# Designing a minibinder for a Sphingomonas DUF2147 protein

The target is a DUF2147 domain-containing protein from Sphingomonas, shown here as a sequence that may cover just one domain.

Target sequence: MIDVILTLLAAAQAAAPVAAPTTIEGQWHNLTNSVEVRIGPCGKALCGWATRASPEAEAAAKNGGTSELVGTMLLRDMTPAGKNRWTGTLFVPDRDITVWASVALADPGTITMRGCLVPNFICKSQTWKRR

Starting binder, 83 residues: GPEAAARAFLRRYYEEYREDGGDYSEVLRRFAREFFGDEEDETAEEREESRRAYDIILRAALSFKDDDDADIRRYFAALLAAQ

Here is the predicted structure of the unmutated complex.
Amino acid sequence: MIDVILTLLAAAQAAAPVAAPTTIEGQWHNLTNSVEVRIGPCGKALCGWATRASPEAEAAAKNGGTSELVGTMLLRDMTPAGKNRWTGTLFVPDRDITVWASVALADPGTITMRGCLVPNFICKSQTWKRR
Amino acid sequence: GPEAAARAFLRRYYEEYREDGGDYSEVLRRFAREFFGDEEDETAEEREESRRAYDIILRAALSFKDDDDADIRRYFAALLAAQ
């Protein structure tokens, strides 16, 4: 037997809270603050795009064949690879190369961006700060 | 090991040059200098990591002086001389 509470409507609030940054998503700048990168969703993974660049960074990218550094995807297909780590690829515009990438979240405002010629070997790292 | 991995990488890079018919020597030289050069954007520890990686690449490139393939010997000799 259907009771009278069928007419009670709970107005479902369409709540789409912005997810708090608990990963590498967000805005990041290098130590000299000459480049900014936004890390965010790209399909099932994370990607990173240049969002600001100094004239020197733009010139270096242009010399490598990238005429517009801002808007260029630098980090590609970043997926979780252990505690506070993501792996994928990094495009380096001034060198016109793509290398294996590892990004580690050292603390909520600090990541280490690491590029390797071979996975886990022959690597170079840079520290980036959250904006 | 790291040196063996570096040799495999360098050989593949040379082979891609041959297959593409392009002048990859310019690209590799710029890559080695800029990827492993000192940067204002590196901490002291990161700069040391970059130097160690560069040393491994340099040793691997030098090892091709004994390669059986004369074109490989000439290619890496020219690359190293341009450094």

The target's site includes strand residues I97, T112, R114 and C123 to T127. Its loops contribute N30 to T32, S34, D94, R95, L117, V118, F121 and I122.

None of these binders has been made or tested; structures and outcomes alike are computed. Every mutation is in the binder, and each mutant is compared with its parent, the best design up to that point.

## F9L, F31S, E49R and I56L

What do these four mutations do to the strength of the complex?

Prediction: They weaken it greatly, leaving no reliable pose.

In the parent, E49 on helix 3 forms a salt bridge with target R114 and a hydrogen bond with target S125. Arginine would put like charges together, a plausible cause. But F9L also alters a contact with target L117, and F31S and I56L could disturb the binder's own packing.

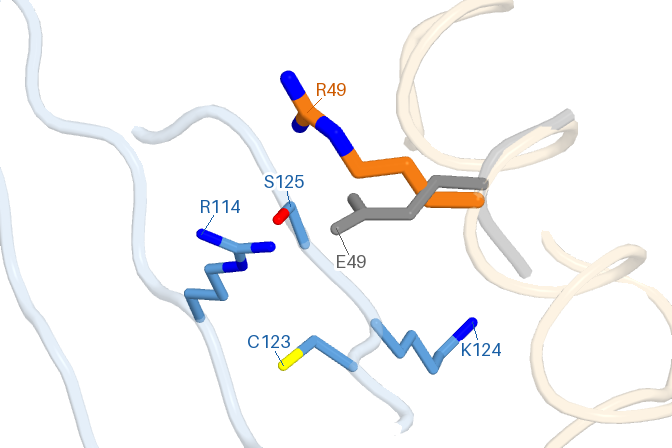
E49R overlaid on the parent's pose near target R114 and S125, with the old side chain gray, the new one orange and target residues blue. Only one of the repeated predictions is pictured each time, with dashes for its possible hydrogen bonds; only those that persist from model to model count as bonds in the text.

## A6V, F36I, E42D and E49F

Suppose these mutations were present. Would this become a poorer binder?

Prediction: Yes, a far poorer one, with no dependable placement.

Phenylalanine cannot supply E49's salt bridge, and E42D shortens the loop side chain that pairs with target K124. Either could matter, though neither is separated from A6V and F36I, at positions with little or no target contact.

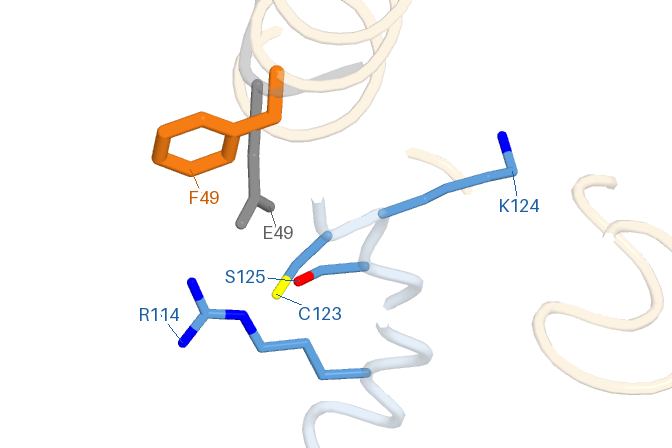
E49F overlaid on the parent's pose near target R114 and S125.

## E39W and E46N

True or false: with E39W and E46N, the binder no longer binds as well as the parent.

Prediction: True, it binds far less well, and its pose is uncertain.

Loop residue E39 has no lasting target contact. E46, on helix 3, lies against target S125 and Q126 and hydrogen-bonds to target T127, backbone included. That makes the shorter, neutral asparagine the likelier culprit.

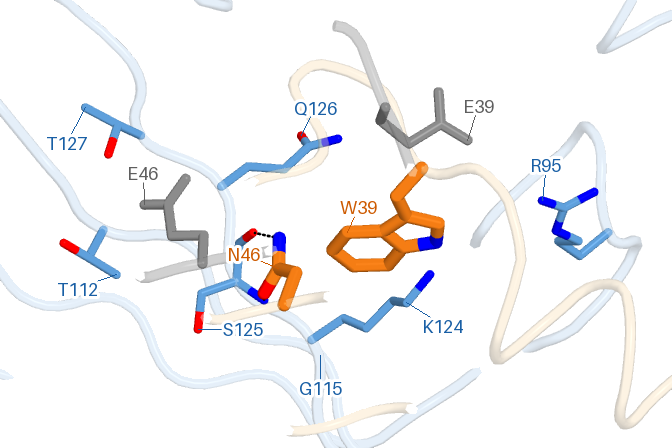
E46N and E39W with target R95 and K124 to T127.

## E46T

Can you tell me whether E46T tends to improve or spoil binding?

Prediction: It spoils it badly; no convincing pose remains.

Now position 46 changes alone. Threonine can form hydrogen bonds, but probably lacks the reach and the carboxylate with which glutamate engages target T127.

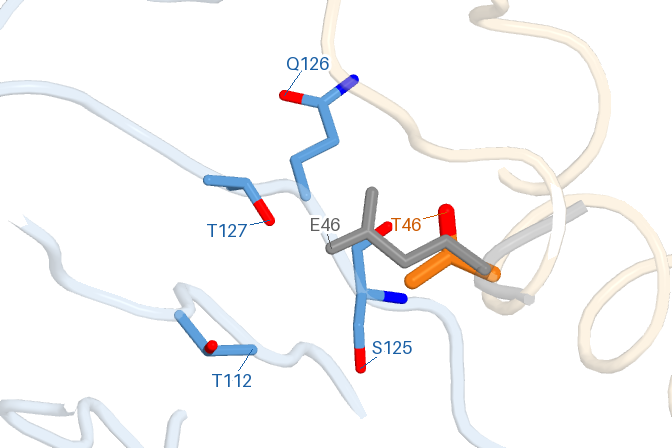
E46T overlaid on the parent's pose beside target S125 to T127.

## E34D, E39D, E46G and L58V

Is this mutant worth pursuing for binding?

Prediction: No, it binds worse and has no well-defined pose.

Glycine removes the side chain that bonds to target T127, while E34D keeps a negative charge at a position near target D94. E39 and L58 have no regular target contacts. The loss at 46 is a reasonable suspect, though not isolated.

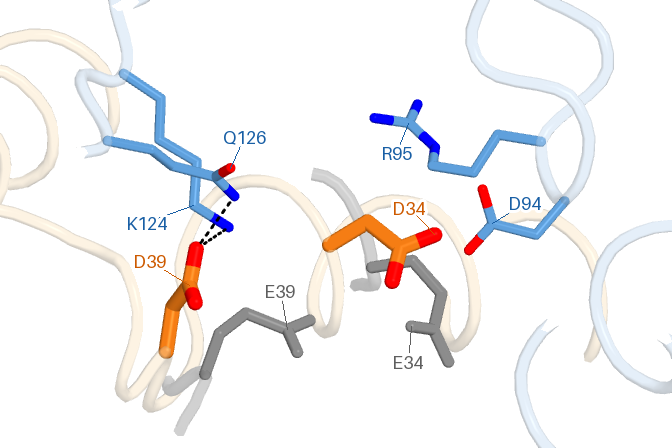
E34D and E39D with target D94, R95, K124 and Q126.

## E34L

Does E34L undermine what the parent already does well?

Prediction: No, it builds on it and binds better.

E34, on helix 2, rests against target R95 but near the like charge of target D94. Leucine packs against target I97 and makes a backbone hydrogen bond to target R95. Exchanging repulsion for nonpolar contact probably explains the gain. Binder F36 also gains a backbone bond to target R95, and binder D38 a salt bridge with target K124, although binder F35 leaves target L117. This mutant becomes the parent.

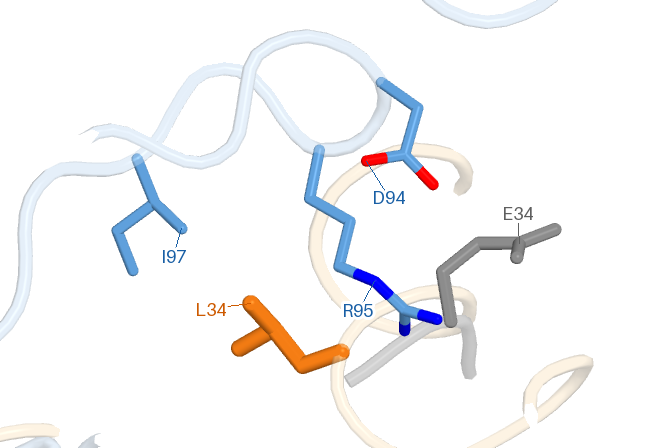
E34L with target D94, R95 and I97.

## R12Q, E15R, D41N and A53S

What does this set do to the strength of the complex?

Prediction: It strengthens it.

On helix 3, serine 53 keeps alanine's contact with target I122 and adds a hydrogen bond to the backbone of target C123. Like aspartate, asparagine 41 nestles against target N30 and T32; it bonds to target T32 and the L31 backbone. Positions 12 and 15 stay off the interface. Binder F35 regains target L117 and bonds to the target K124 backbone, while binder D38 loses salt bridges with target R95 and K124. No single mutation can claim the gain, and all four carry forward.

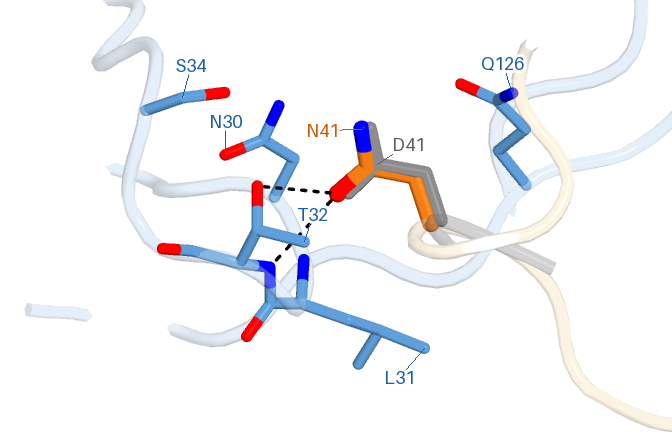
D41N with target N30, L31 and T32.

## N41D and S53G

Suppose N41D and S53G were present. Would binding be poorer?

Prediction: Yes, it would be poorer.

The restored aspartate still hydrogen-bonds to the target's N30 to T32 loop. Glycine, however, loses the bond to target C123 and only grazes target I122. The contacts point toward position 53, but the two mutations come together.

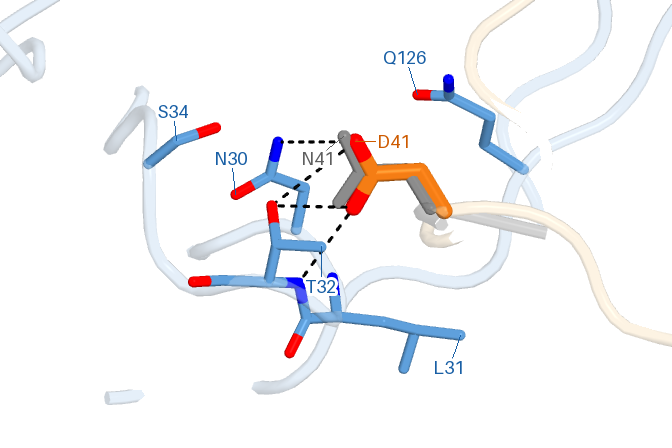
N41D with target N30, L31 and T32.

## D38Q

True or false: with D38Q, the binder falls short of the parent.

Prediction: True, it binds much less well, with no trustworthy pose.

Loop residue D38 hydrogen-bonds to target Q126. Glutamine could do that too, so this contact hardly explains so large a loss. Perhaps aspartate's charge suits the target's R95 and K124, or its short side chain shapes the binder's loop.

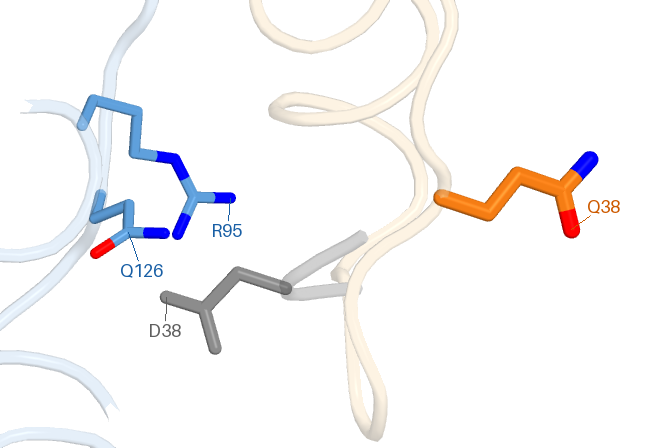
D38Q overlaid on the parent's pose near target R95 and Q126.

## E46S and E49K

Would you say E46S and E49K tend to improve or spoil binding?

Prediction: They spoil it severely, and the binder finds no clear position.

Between them, these glutamates hold the target strand from C123 to T127. Serine is probably too short to replace E46, and lysine would face target R114 with a like charge.

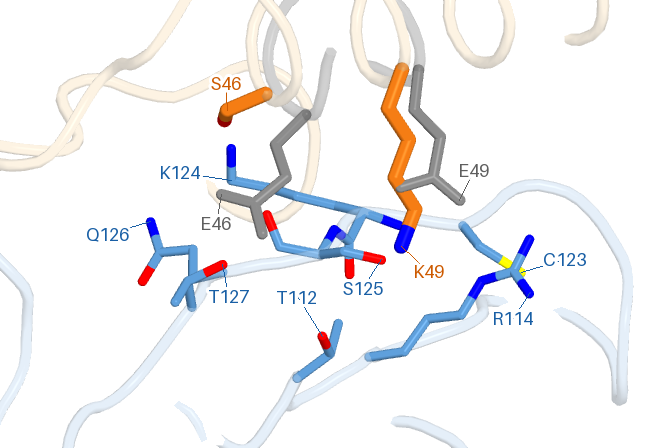
E49K and E46S overlaid on the parent's pose along target R114 and C123 to T127.

## E46P

Is the E46P mutant worth pursuing?

Prediction: No, it binds far worse, without a credible pose.

Proline cannot reproduce glutamate's side-chain hydrogen bonds to target T127 and may distort helix 3. Every replacement tried here accompanies a predicted loss, suggesting a need for glutamate itself.

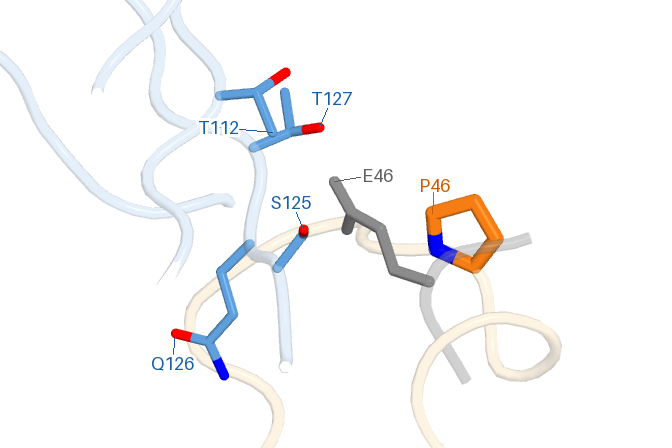
E46P overlaid on the parent's pose beside target S125 to T127.

## P2M and E42W

Do P2M and E42W undermine what the parent does well?

Prediction: Yes, binding is weaker, and the binder sits differently.

E42's salt bridge with target K124 and hydrogen bond to target Q126 vanish, and tryptophan finds no lasting partner. On helix 1, methionine only brushes target F121, against which proline packs. Either loss could contribute.

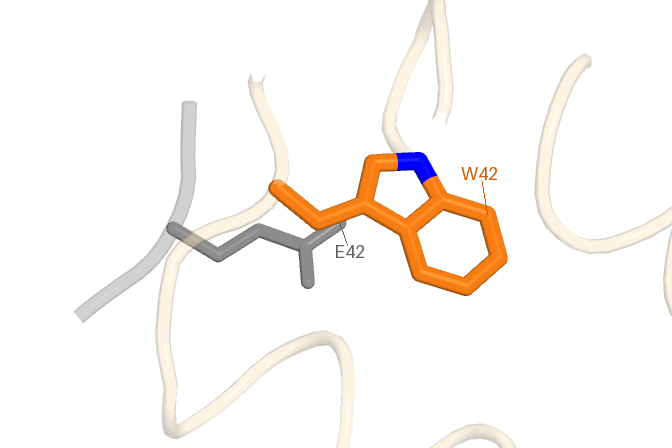
E42W, with the parent overlaid on the new pose and no target residue near enough to draw.

## S53G

What does S53G alone do to the strength of the complex?

Prediction: It weakens it greatly.

The bond to target C123 and most contact with target I122 disappear. Binder L34, F35 and E42 also lose contacts with target I97, K124 and Q126, respectively. Serine seems to anchor this region, and glycine may also loosen the helix. The contacts do not explain why the loss is milder alongside N41D.

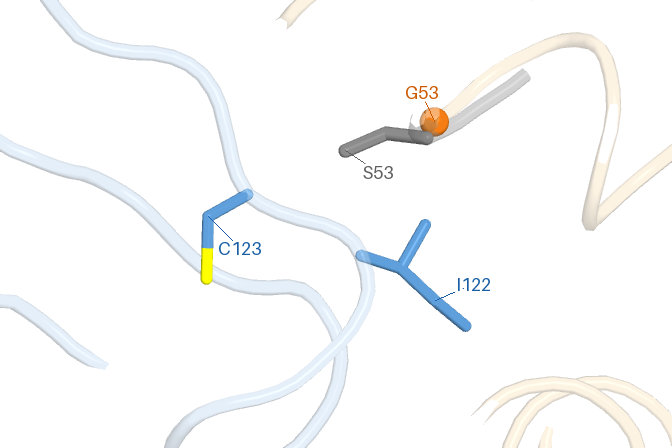
S53G with target I122 and C123.

## R33K

Suppose R33K were present. Would this become a poorer binder?

Prediction: No, it is about as good as before.

Arginine 33, on helix 2, makes a backbone hydrogen bond to target R95 despite their like charges. Lysine keeps that bond and rests against the same residue. A bond made through the backbone plausibly tolerates such a swap. The parent retains arginine.

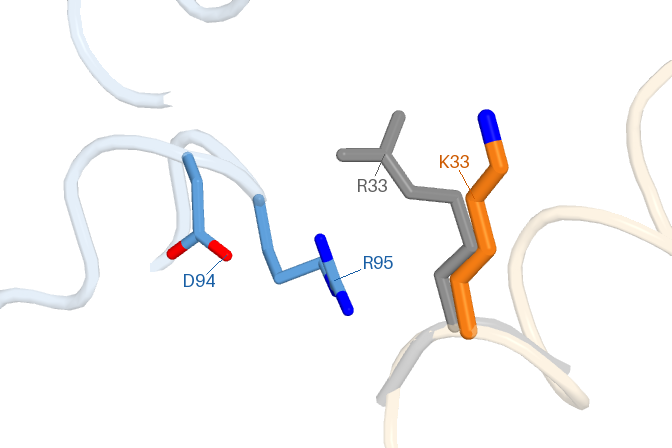
R33K with target D94 and R95.

## A8F and I57L

True or false: with A8F and I57L, the binder no longer matches the parent.

Prediction: False; it binds better now.

Phenylalanine 8, on helix 1, only skims target V118, and leucine 57, on helix 3, gives up isoleucine's contact with target I122. Instead, binder A6 and I56 close against that residue. The benefit may come from resettled helices, since the mutated residues' own contacts hardly explain it. Both mutations join the parent.

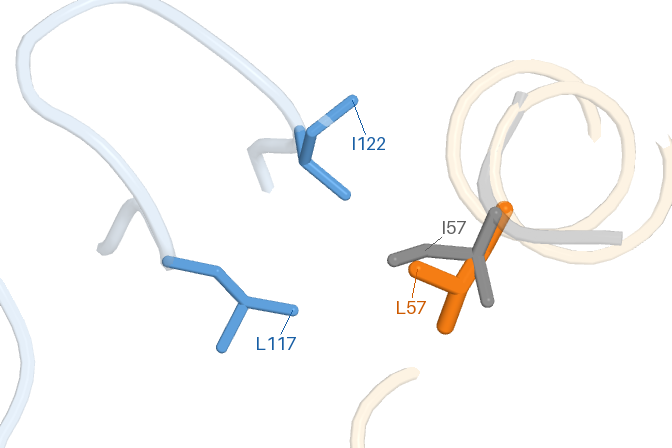
I57L with target L117 and I122.

## P2K, L34M, N41E and E42T

Can you say whether these four tend to improve or spoil binding?

Prediction: They spoil it considerably.

Lysine 2 still meets target F121. But where leucine 34 packs against target R95, I97 and L117, methionine keeps only L117. Glutamate 41 bonds to target N30 and T32 but loses the bonds to that loop's backbone, and threonine 42 forfeits the salt bridge with target K124. The damage may be cumulative.

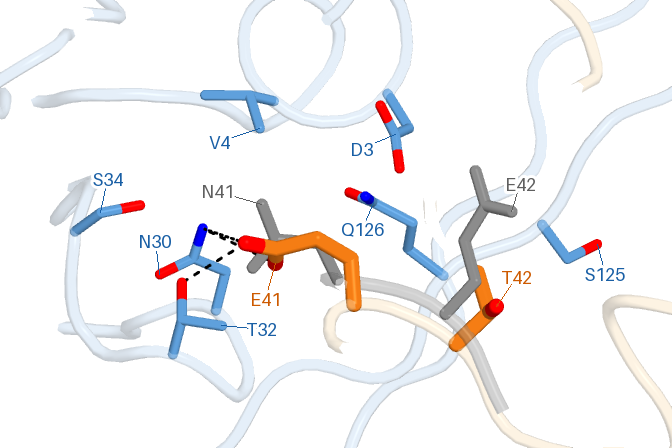
N41E and E42T with target N30, T32, S125 and Q126.

## L34D and T43S

Is the mutant with L34D and T43S worth pursuing?

Prediction: No, it binds far worse.

Aspartate 34 gains a salt bridge with target R95 but abandons target I97 and L117, and binder R33 loses its backbone bond to target R95. Serine 43 sheds only faint contacts with target L31 and T127. Together with E34L, this suggests that nonpolar packing at 34 is worth more than a charge pair.

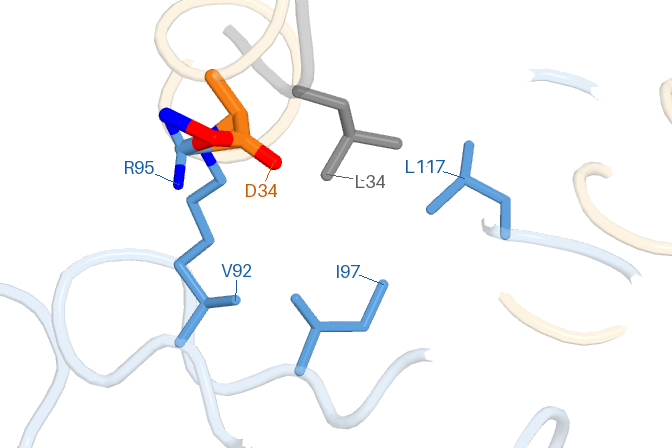
L34D with target V92, R95, I97 and L117.

## F35Y and E39D

Do F35Y and E39D undermine the parent's strengths?

Prediction: Yes, they weaken binding.

Tyrosine 35, on helix 2, keeps phenylalanine's packing against target L117 and I122 and adds a bond to the latter's backbone. Aspartate 39 newly engages target K124 and Q126, but binder D38 and E42 lose their hydrogen bonds to target Q126. The new bonds may simply displace better ones.

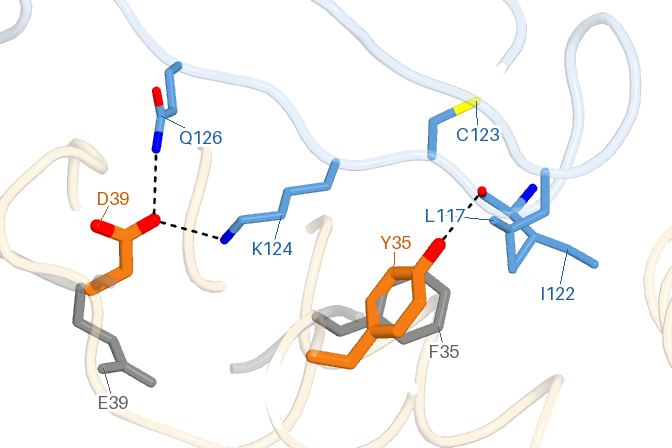
F35Y and E39D with target L117, I122, K124 and Q126.

## G1F, F8I, F35Y and I56W

What do these mutations do to the strength of the complex?

Prediction: They weaken it.

Phenylalanine 1 packs against target F121, and tyrosine 35 again bonds to the target I122 backbone. However, isoleucine 8 loses the light touch on target V118, and tryptophan 56 leaves target I122, which binder L57 now meets. Both mutants containing F35Y fare worse, possibly because burying a hydroxyl is costly, but it is never tried alone.

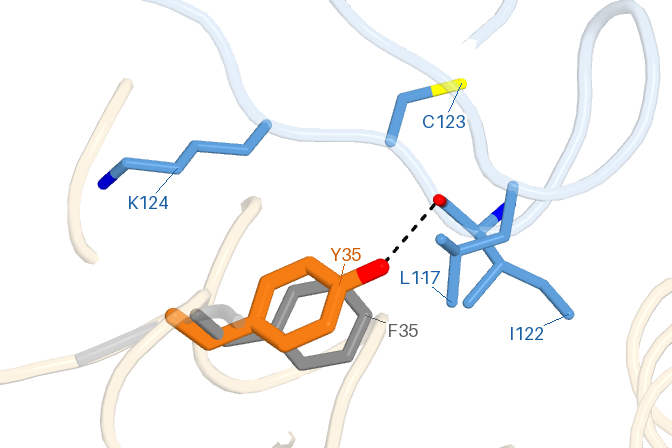
F35Y with target L117, I122, C123 and K124.

## What this target wants

The best design is the parent formed by adding A8F and I57L, which also carries R12Q, E15R, E34L, D41N and A53S. It is predicted to bind far better than the starting binder, with a confidently modelled interface.

Final binder: GPEAAARFFLRQYYREYREDGGDYSEVLRRFARLFFGDEENETAEEREESRRSYDILLRAALSFKDDDDADIRRYFAALLAAQ

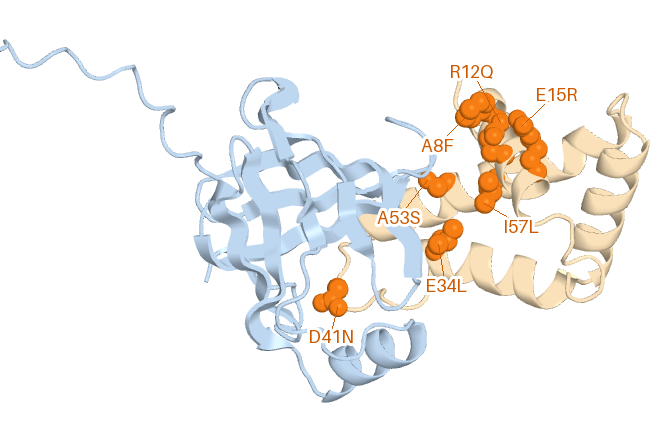
The final complex, with the target pale blue, the binder pale orange and side chains that differ from the start as orange spheres.

Along the target's C123 to T127 strand, the predictions favor precisely placed polar side chains: glutamate at binder position 46 for T127, aspartate at 38 for Q126, and serine at 53 for the C123 backbone. Each is supported by a single mutation. Glutamates at 42 and 49, pairing with target K124 and R114, also look valuable, although they change only in combination. Binder position 41 grips the target's N30 to T32 loop with asparagine or aspartate.

Against target I97, L117, V118, F121 and I122, the predictions favor nonpolar packing, most clearly from leucine at binder position 34, supported by P2, A5, A6, F9, F35 and I56. Position 33 accepts arginine or lysine.

The predictions argue against an acid at 34, glycine at 53, replacing D38 or E46, and a positive charge facing target R114. They also discourage adding hydrogen bonds or salt bridges at the expense of packing and bonds the binder already has.